Designing a minibinder against a DUF4406 domain-containing protein

The binder covers a mostly helical patch on its target, a DUF4406 domain-containing protein, along with parts of the neighboring loops. This surface mixes nonpolar side chains with polar and charged ones.

Target sequence: MKGKIVYIAGPISNCLDTYFLQFAAAEAQLKHKGAIVINPAMLPIGLRSHQSYMNICLPMVNESDMVVMLPGWRDSKGAVMEATHGAAIGLPVFELHEVV

Starting binder, 93 residues long: MTIDEIAEVLLEIYRQLEDEPDRARQRRMARRRLKRRIGGKVSPREFEKVFRVLMSQFKQARDAPELKLFSPEVRRDSLLTALRLQLRAILNQ

Predicted complex (target, then binder):
Amino acid sequence: MKGKIVYIAGPISNCLDTYFLQFAAAEAQLKHKGAIVINPAMLPIGLRSHQSYMNICLPMVNESDMVVMLPGWRDSKGAVMEATHGAAIGLPVFELHEVV
Amino acid sequence: MTIDEIAEVLLEIYRQLEDEPDRARQRRMARRRLKRRIGGKVSPREFEKVFRVLMSQFKQARDAPELKLFSPEVRRDSLLTALRLQLRAILNQ
């Protein structure tokens, strides 16, 4: 994984008390394996729409070598779209447990 | 106070109290320690927001028992990164 650009995808909520630790933990684990991590939880809360997030995040997937899916991703419309897009452009798509 | 300074204070308090089994006692001690560390350095409104982040950290950590299996470095980085993300979201900095 050393030097690979990894996009992490998973459920993101505009509620403060969900998922931040999960994204932070995934980022920390991947960085300790040498990855360069693109973490969408760094984006500001309060963009105009779900489409605005996708307009930013899908290009971030384009710049990645792989997509890593966090637990619970199947319940997140955004995460499913990112996985589908990554696969469609030929990126490997893993779940977090497969690569840590 | 900067986001980074607040995050370090929160991490310290979290680590002091993470093993406290009584949730009500944990909350009371966390508030008291946070007031002592930042009470004169932020507004009352900002204090309540920061306290909310600390309590969220306790809750999220209870829902992620695998954190105890991480190396000390990875665990610290995970907690600190999560605190920074949450603080930025709630303080609009």

At the outset, the binder's helix 5 lies across the target's helical stretch from F20 to H32 and also reaches L16, A41, M42 and I45. Binder helix 3 meets target D17, F20 and L21. All complexes here are modeled, and the outcomes are predictions drawn from them, not measurements. Each candidate is made from, and compared with, the best design so far, called the template.

1. Binder Q86, in helix 5, rests against target F20. Is Q86E bad news for binding? Yes, the prediction is far worse, and the change is dropped. The candidate cannot be placed reliably on the target, so its contacts are unknown. A charge beside an aromatic ring is probably costly to shield from water.

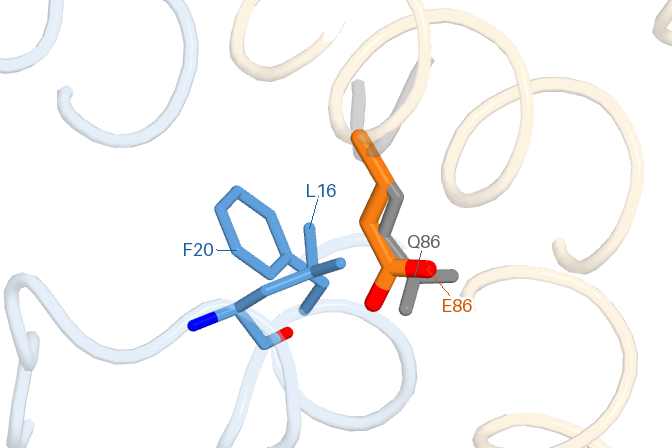
Q86E overlaid on the template's pose, with the old side chain in gray, the new one in orange, and target L16 and F20 in blue. Only one of the repeated predictions is pictured each time, with dashes for its possible hydrogen bonds; the text counts only contacts that most of the models share.

2. Binder S56, in helix 3, touches target D17. Where does S56G stand relative to the template? Far behind in predicted binding, with no dependable model of the complex. Glycine removes the side chain and tends to loosen helices, and either effect could matter.

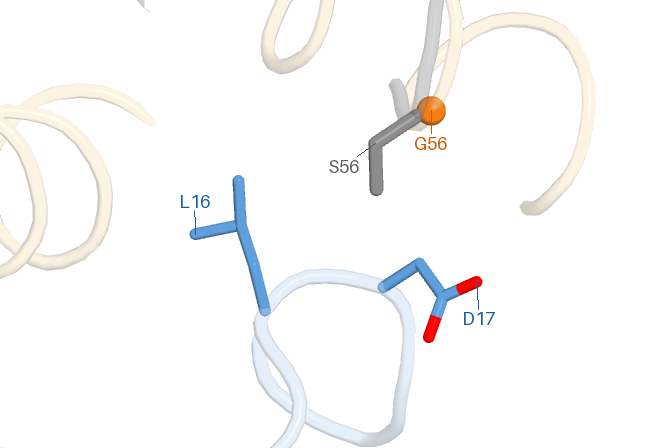
S56G overlaid on the template's pose, beside target L16 and D17.

3. Does S56N, at the same contact with target D17, strengthen or weaken the complex? It is predicted to weaken it, and the binder's placement is uncertain. Asparagine is polar like serine but larger. Taken with the glycine result, this suggests a site suited to a small side chain.

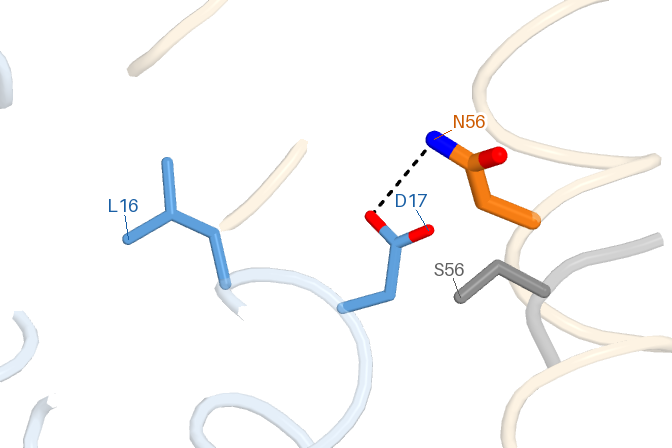
S56N beside target L16 and D17.

4. Binder F51, in helix 3, has no steady contact with the target. Is F51H bad news for binding? No, the prediction is good news, and this candidate becomes the template. H51 makes no lasting contact either, but binder K59 now lies against target D17 and forms a salt bridge with it. The effect seems indirect, and the contacts do not show how it arises.

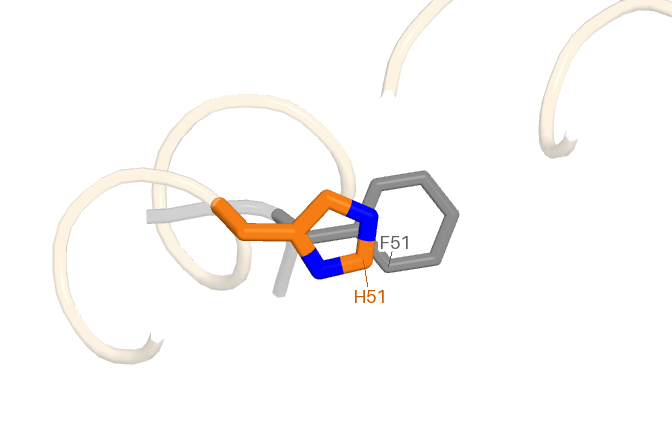
F51H, with no target residue near enough to draw.

5. Binder A82, in helix 5, sits against target L21. Where does A82Y stand against the template? Far behind, as computed, and without a trustworthy pose. Alanine lets helices approach closely, and a tyrosine ring probably finds no room between them.

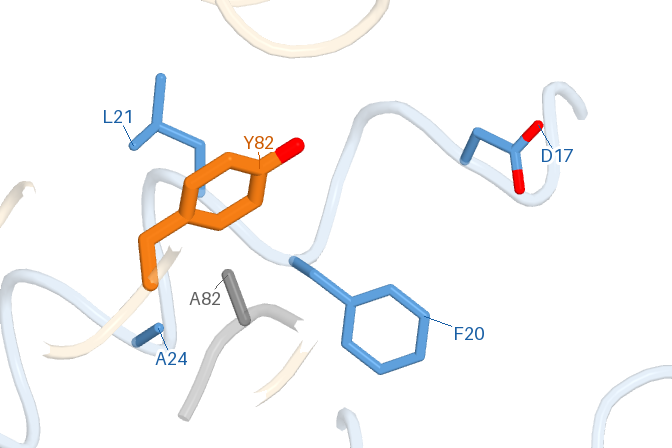
A82Y among target D17, F20, L21 and A24.

6. Binder L85, in helix 5, nestles against target F20, A41 and M42. Does L85V strengthen or weaken the complex? It is expected to weaken it greatly, and no clear binding arrangement emerges. Valine is still nonpolar, but it is shorter and less suited to a helix, so it may fail to span this patch.

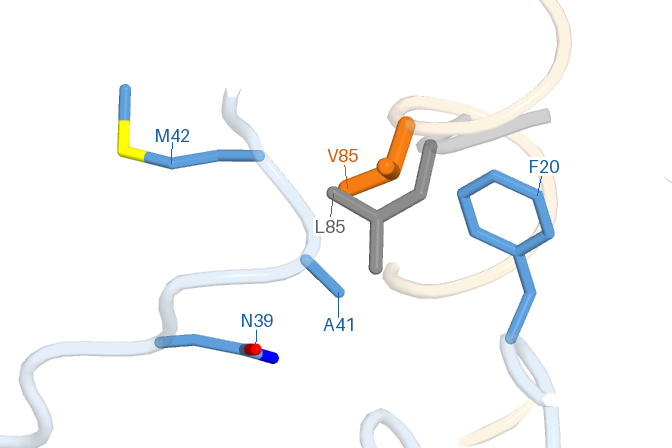
L85V overlaid on the template's pose, with target F20, N39, A41 and M42.

7. Binder K59, in helix 3, forms the salt bridge with target D17, while binder Q86 touches target F20. Are K59N and Q86M together bad news? No, they are good news for predicted binding, and both enter the template. N59 loses steady contact, M86 lies against target L16 as well as F20, and binder S56 gains a hydrogen bond to the L16 backbone. Flexible, nonpolar methionine plausibly suits these neighbors, though this candidate cannot separate the two changes.

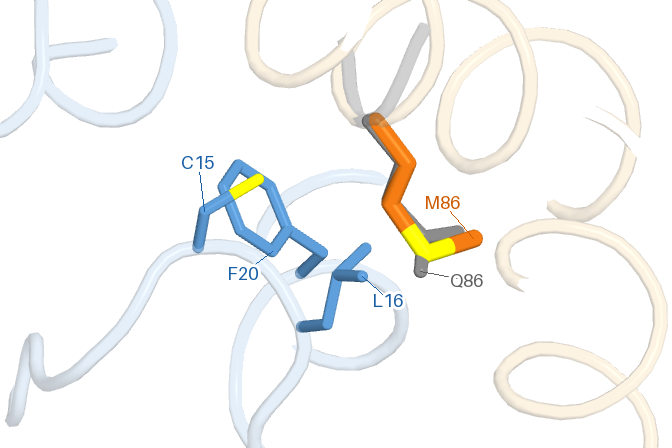
Q86M with target C15, L16 and F20.

8. Binder A89, in helix 5, now just grazes target F20 and I45. Where does A89S stand relative to the template? Far behind in the prediction. S89 brushes only I45, and binder V74 loses its contact with target A28. A hydroxyl may be unwelcome in this nonpolar spot, although such modest shifts hardly explain so large a loss.

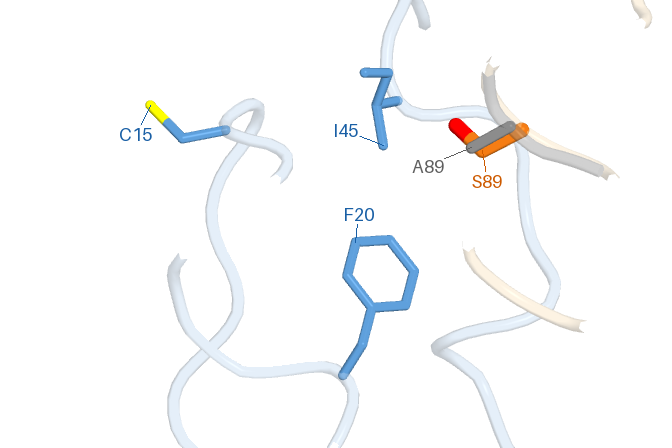
A89S with target C15, F20 and I45.

9. Binder D63, in helix 3, makes no consistent target contact. Does D63R strengthen or weaken the complex? It greatly weakens the modeled complex. R63 only skims target T18, which does not account for the result. Reversing the charge might disturb the binder's own structure.

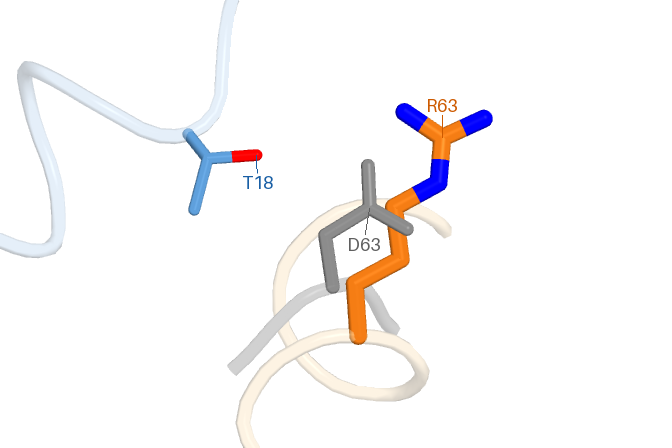
D63R near target T18.

10. Binder S56 touches target L16 and hydrogen-bonds to its backbone, while binder A89 grazes target F20 and I45. Are S56R and A89L bad news for binding? Yes, very bad by prediction, and the binder finds no reliable position. Both changes enlarge small residues, so crowding is plausible, but either could be responsible.

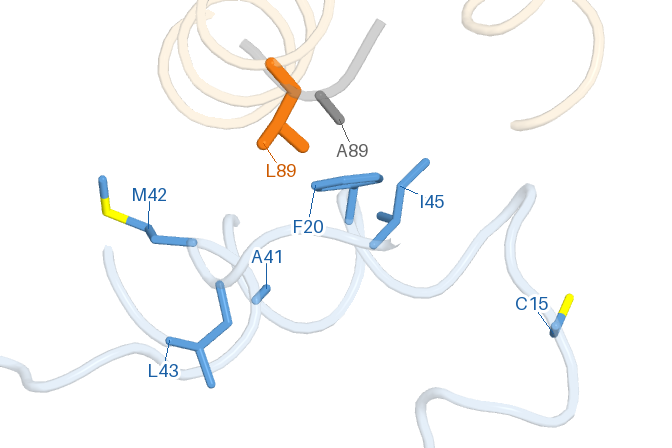
A89L among target C15, F20, A41, M42, L43 and I45.

11. Binder L67, in helix 4, leans on target L21. Where does L67Y stand against the template? Far behind in computed binding, with a pose too uncertain to read. Tyrosine's rigid ring and hydroxyl may fit poorly where two leucines met.

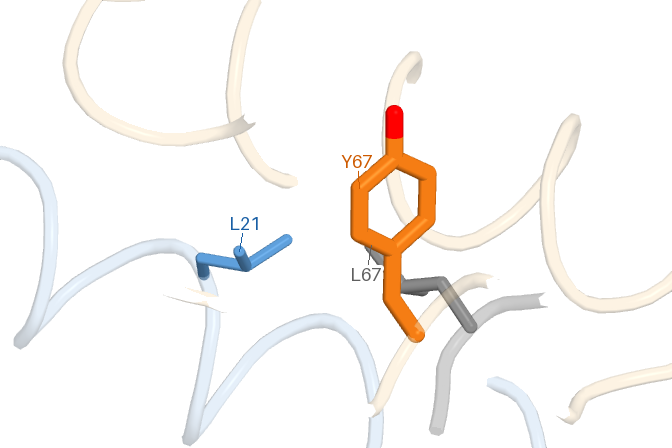
L67Y beside target L21.

12. In helix 5, binder M86 lies against target L16 and F20, and binder R88 brushes target M42. Do M86A and R88G together strengthen or weaken the complex? They are predicted to weaken it greatly, leaving no credible pose. Alanine probably gives up nonpolar contact and glycine may loosen the helix, but their shares are unknown.

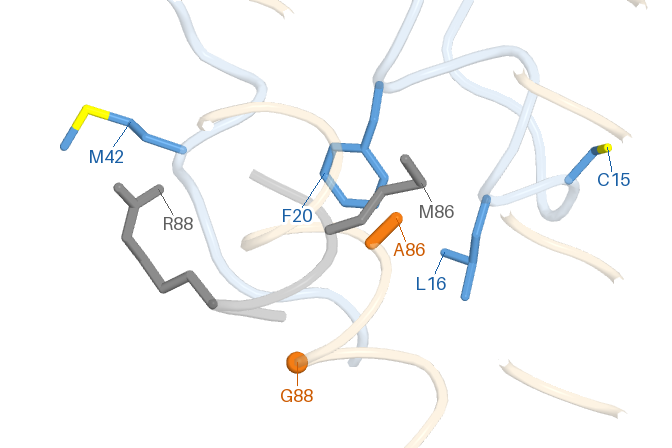
M86A and R88G with target C15, L16, F20 and M42.

13. Binder S78, in helix 5, touches target A25, and binder M86 covers target L16 and F20. Are S78P and M86S bad news for binding? Yes, the prediction is far worse, and the placement is unresolved. Proline could kink the helix, while serine is short and polar for the site methionine occupies. Neither change can be blamed alone.

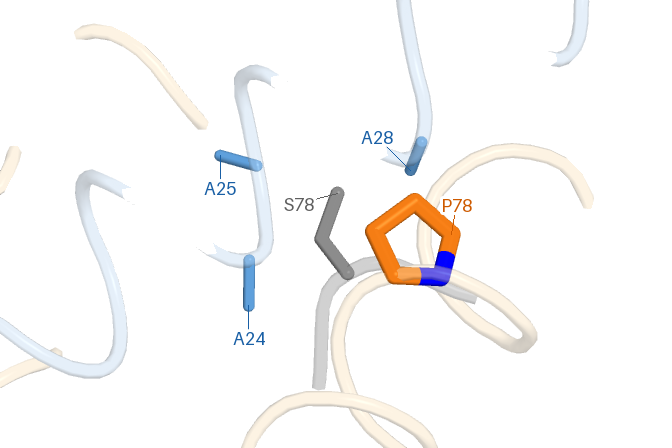
S78P overlaid on the template's pose, with target A24, A25 and A28.

14. Binder V74, in helix 5, fits against target A28, Q29 and H32. Where does V74S stand relative to the template? Far behind in expected binding, with no well-defined complex. Serine likely offers too little nonpolar surface to cover this part of the target helix.

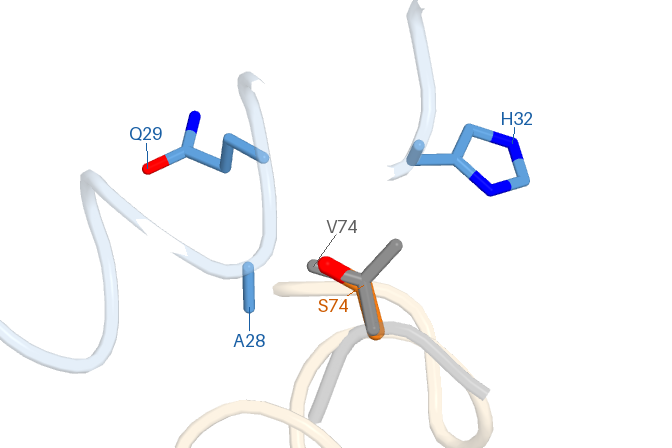
V74S overlaid on the template's pose, with target A28, Q29 and H32.

15. Binder A64, in the loop after helix 3, lightly touches target L21. Does A64M strengthen or weaken the complex? It greatly strengthens the predicted complex and joins the template. M64 stretches across target L21, Q22 and A25, while binder L67 loses its contact with L21. The longer side chain apparently covers surface beyond alanine's reach, outweighing that loss.

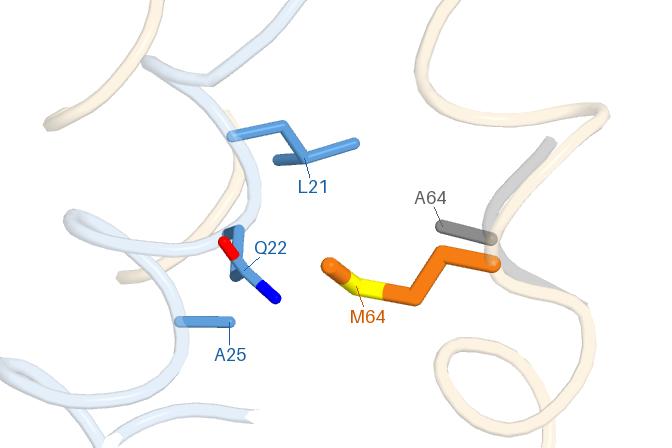
A64M with target L21, Q22 and A25.

16. Binder Q16, in helix 1, has no steady target contact, and binder N59 now grazes target D17. Are Q16E and N59K bad news for binding? No, the prediction is neither good nor bad, and the template stays. Binder E16 remains off the interface and K59 only brushes D17, which fits an outcome that hardly moves.

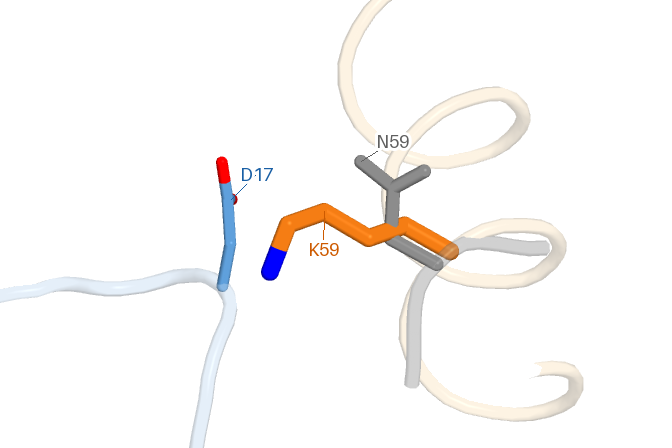
N59K near target D17.

17. Binder S56 touches target L16 and D17, hydrogen-bonding to D17 and to the L16 backbone. Binder V74 meets target A28, Q29 and H32. Where does a candidate with S56D and V74M stand? Far behind the template in predicted binding. D56 keeps its neighbors but loses the hydrogen bonds and puts a negative charge beside D17. M74 keeps Q29 and H32 but loses A28. Repulsion, poorer fit or both could be the cause.

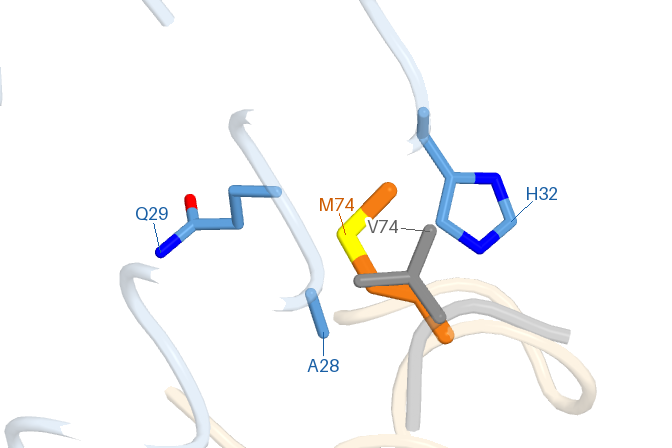
V74M with target A28, Q29 and H32.

18. Binder N59 grazes target D17, and binder P72, in helix 5, has no regular target contact. Do N59K and P72A strengthen or weaken the complex? They do neither, as modeled, and are not kept. K59 settles against D17, A72 stays off the interface, and binder Q60 gains contact with target T18. These additions seem to count for little.

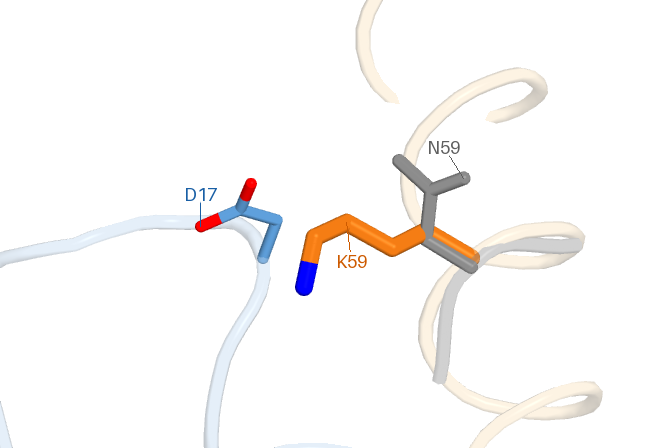
N59K beside target D17.

19. Is N59K alone, at that light contact with target D17, bad news for binding? No, predicted binding is about the same, and the template stays. K59 rests against D17 without a salt bridge. Since restoring lysine matters so little here, Q86M probably supplied the gain in candidate 7, although the template has changed since then.

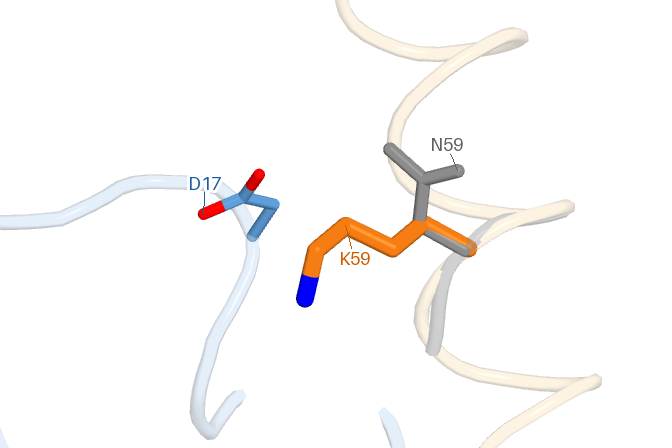
The single change N59K, with target D17.

The best design overall is candidate 15, which carries F51H, K59N, A64M and Q86M. Its predicted binding is far better than that of the starting design, and its interface is modeled with confidence.

Final binder: MTIDEIAEVLLEIYRQLEDEPDRARQRRMARRRLKRRIGGKVSPREFEKVHRVLMSQFNQARDMPELKLFSPEVRRDSLLTALRLMLRAILNQ

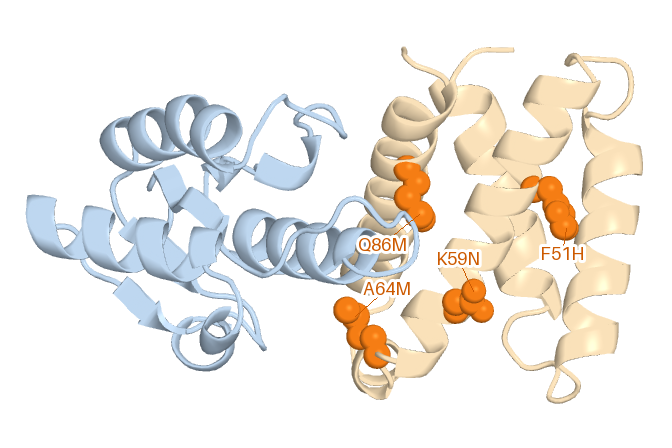
The whole final complex, with the target in pale blue, the binder in pale orange, and side chains that differ from the start as orange spheres.

Against this target, the predictions favor a closely fitted, largely nonpolar face on binder helix 5. Valine at 74 meets target A28, Q29 and H32, leucine at 85 spans target F20, A41 and M42, and methionine at 86 covers target L16 and F20. Small residues complete the face, with binder S78, A82 and A89 against target A25, L21 and I45, respectively. In the loop after helix 3, a long nonpolar side chain is favored: methionine at 64, lying over target L21, Q22 and A25, gives the largest predicted gain.

Helix 3 supplies the hydrogen bonds. Small, polar serine is favored at binder position 56, where it bonds to target D17 and the backbone of L16. Binder Q60 bonds to the target backbone at L16, F20 and L21. No candidate changes Q60, nor binder F70 and T81, which also touch the target, so their preferences are untested. Binder position 59 accepts asparagine or lysine, and histidine is favored over phenylalanine at 51 for reasons that remain unclear.

In the binder, the predictions argue against negative charge at 86, tyrosine at 67 or 82, serine at 74 or 89, a shorter side chain at 85, glycine or asparagine at 56, and arginine at 63. With less certainty, because the changes come in pairs, they also discourage charge at 56, longer side chains at 74 or 89, small ones at 86, and proline or glycine within the stretch of helix 5 that lies on the target.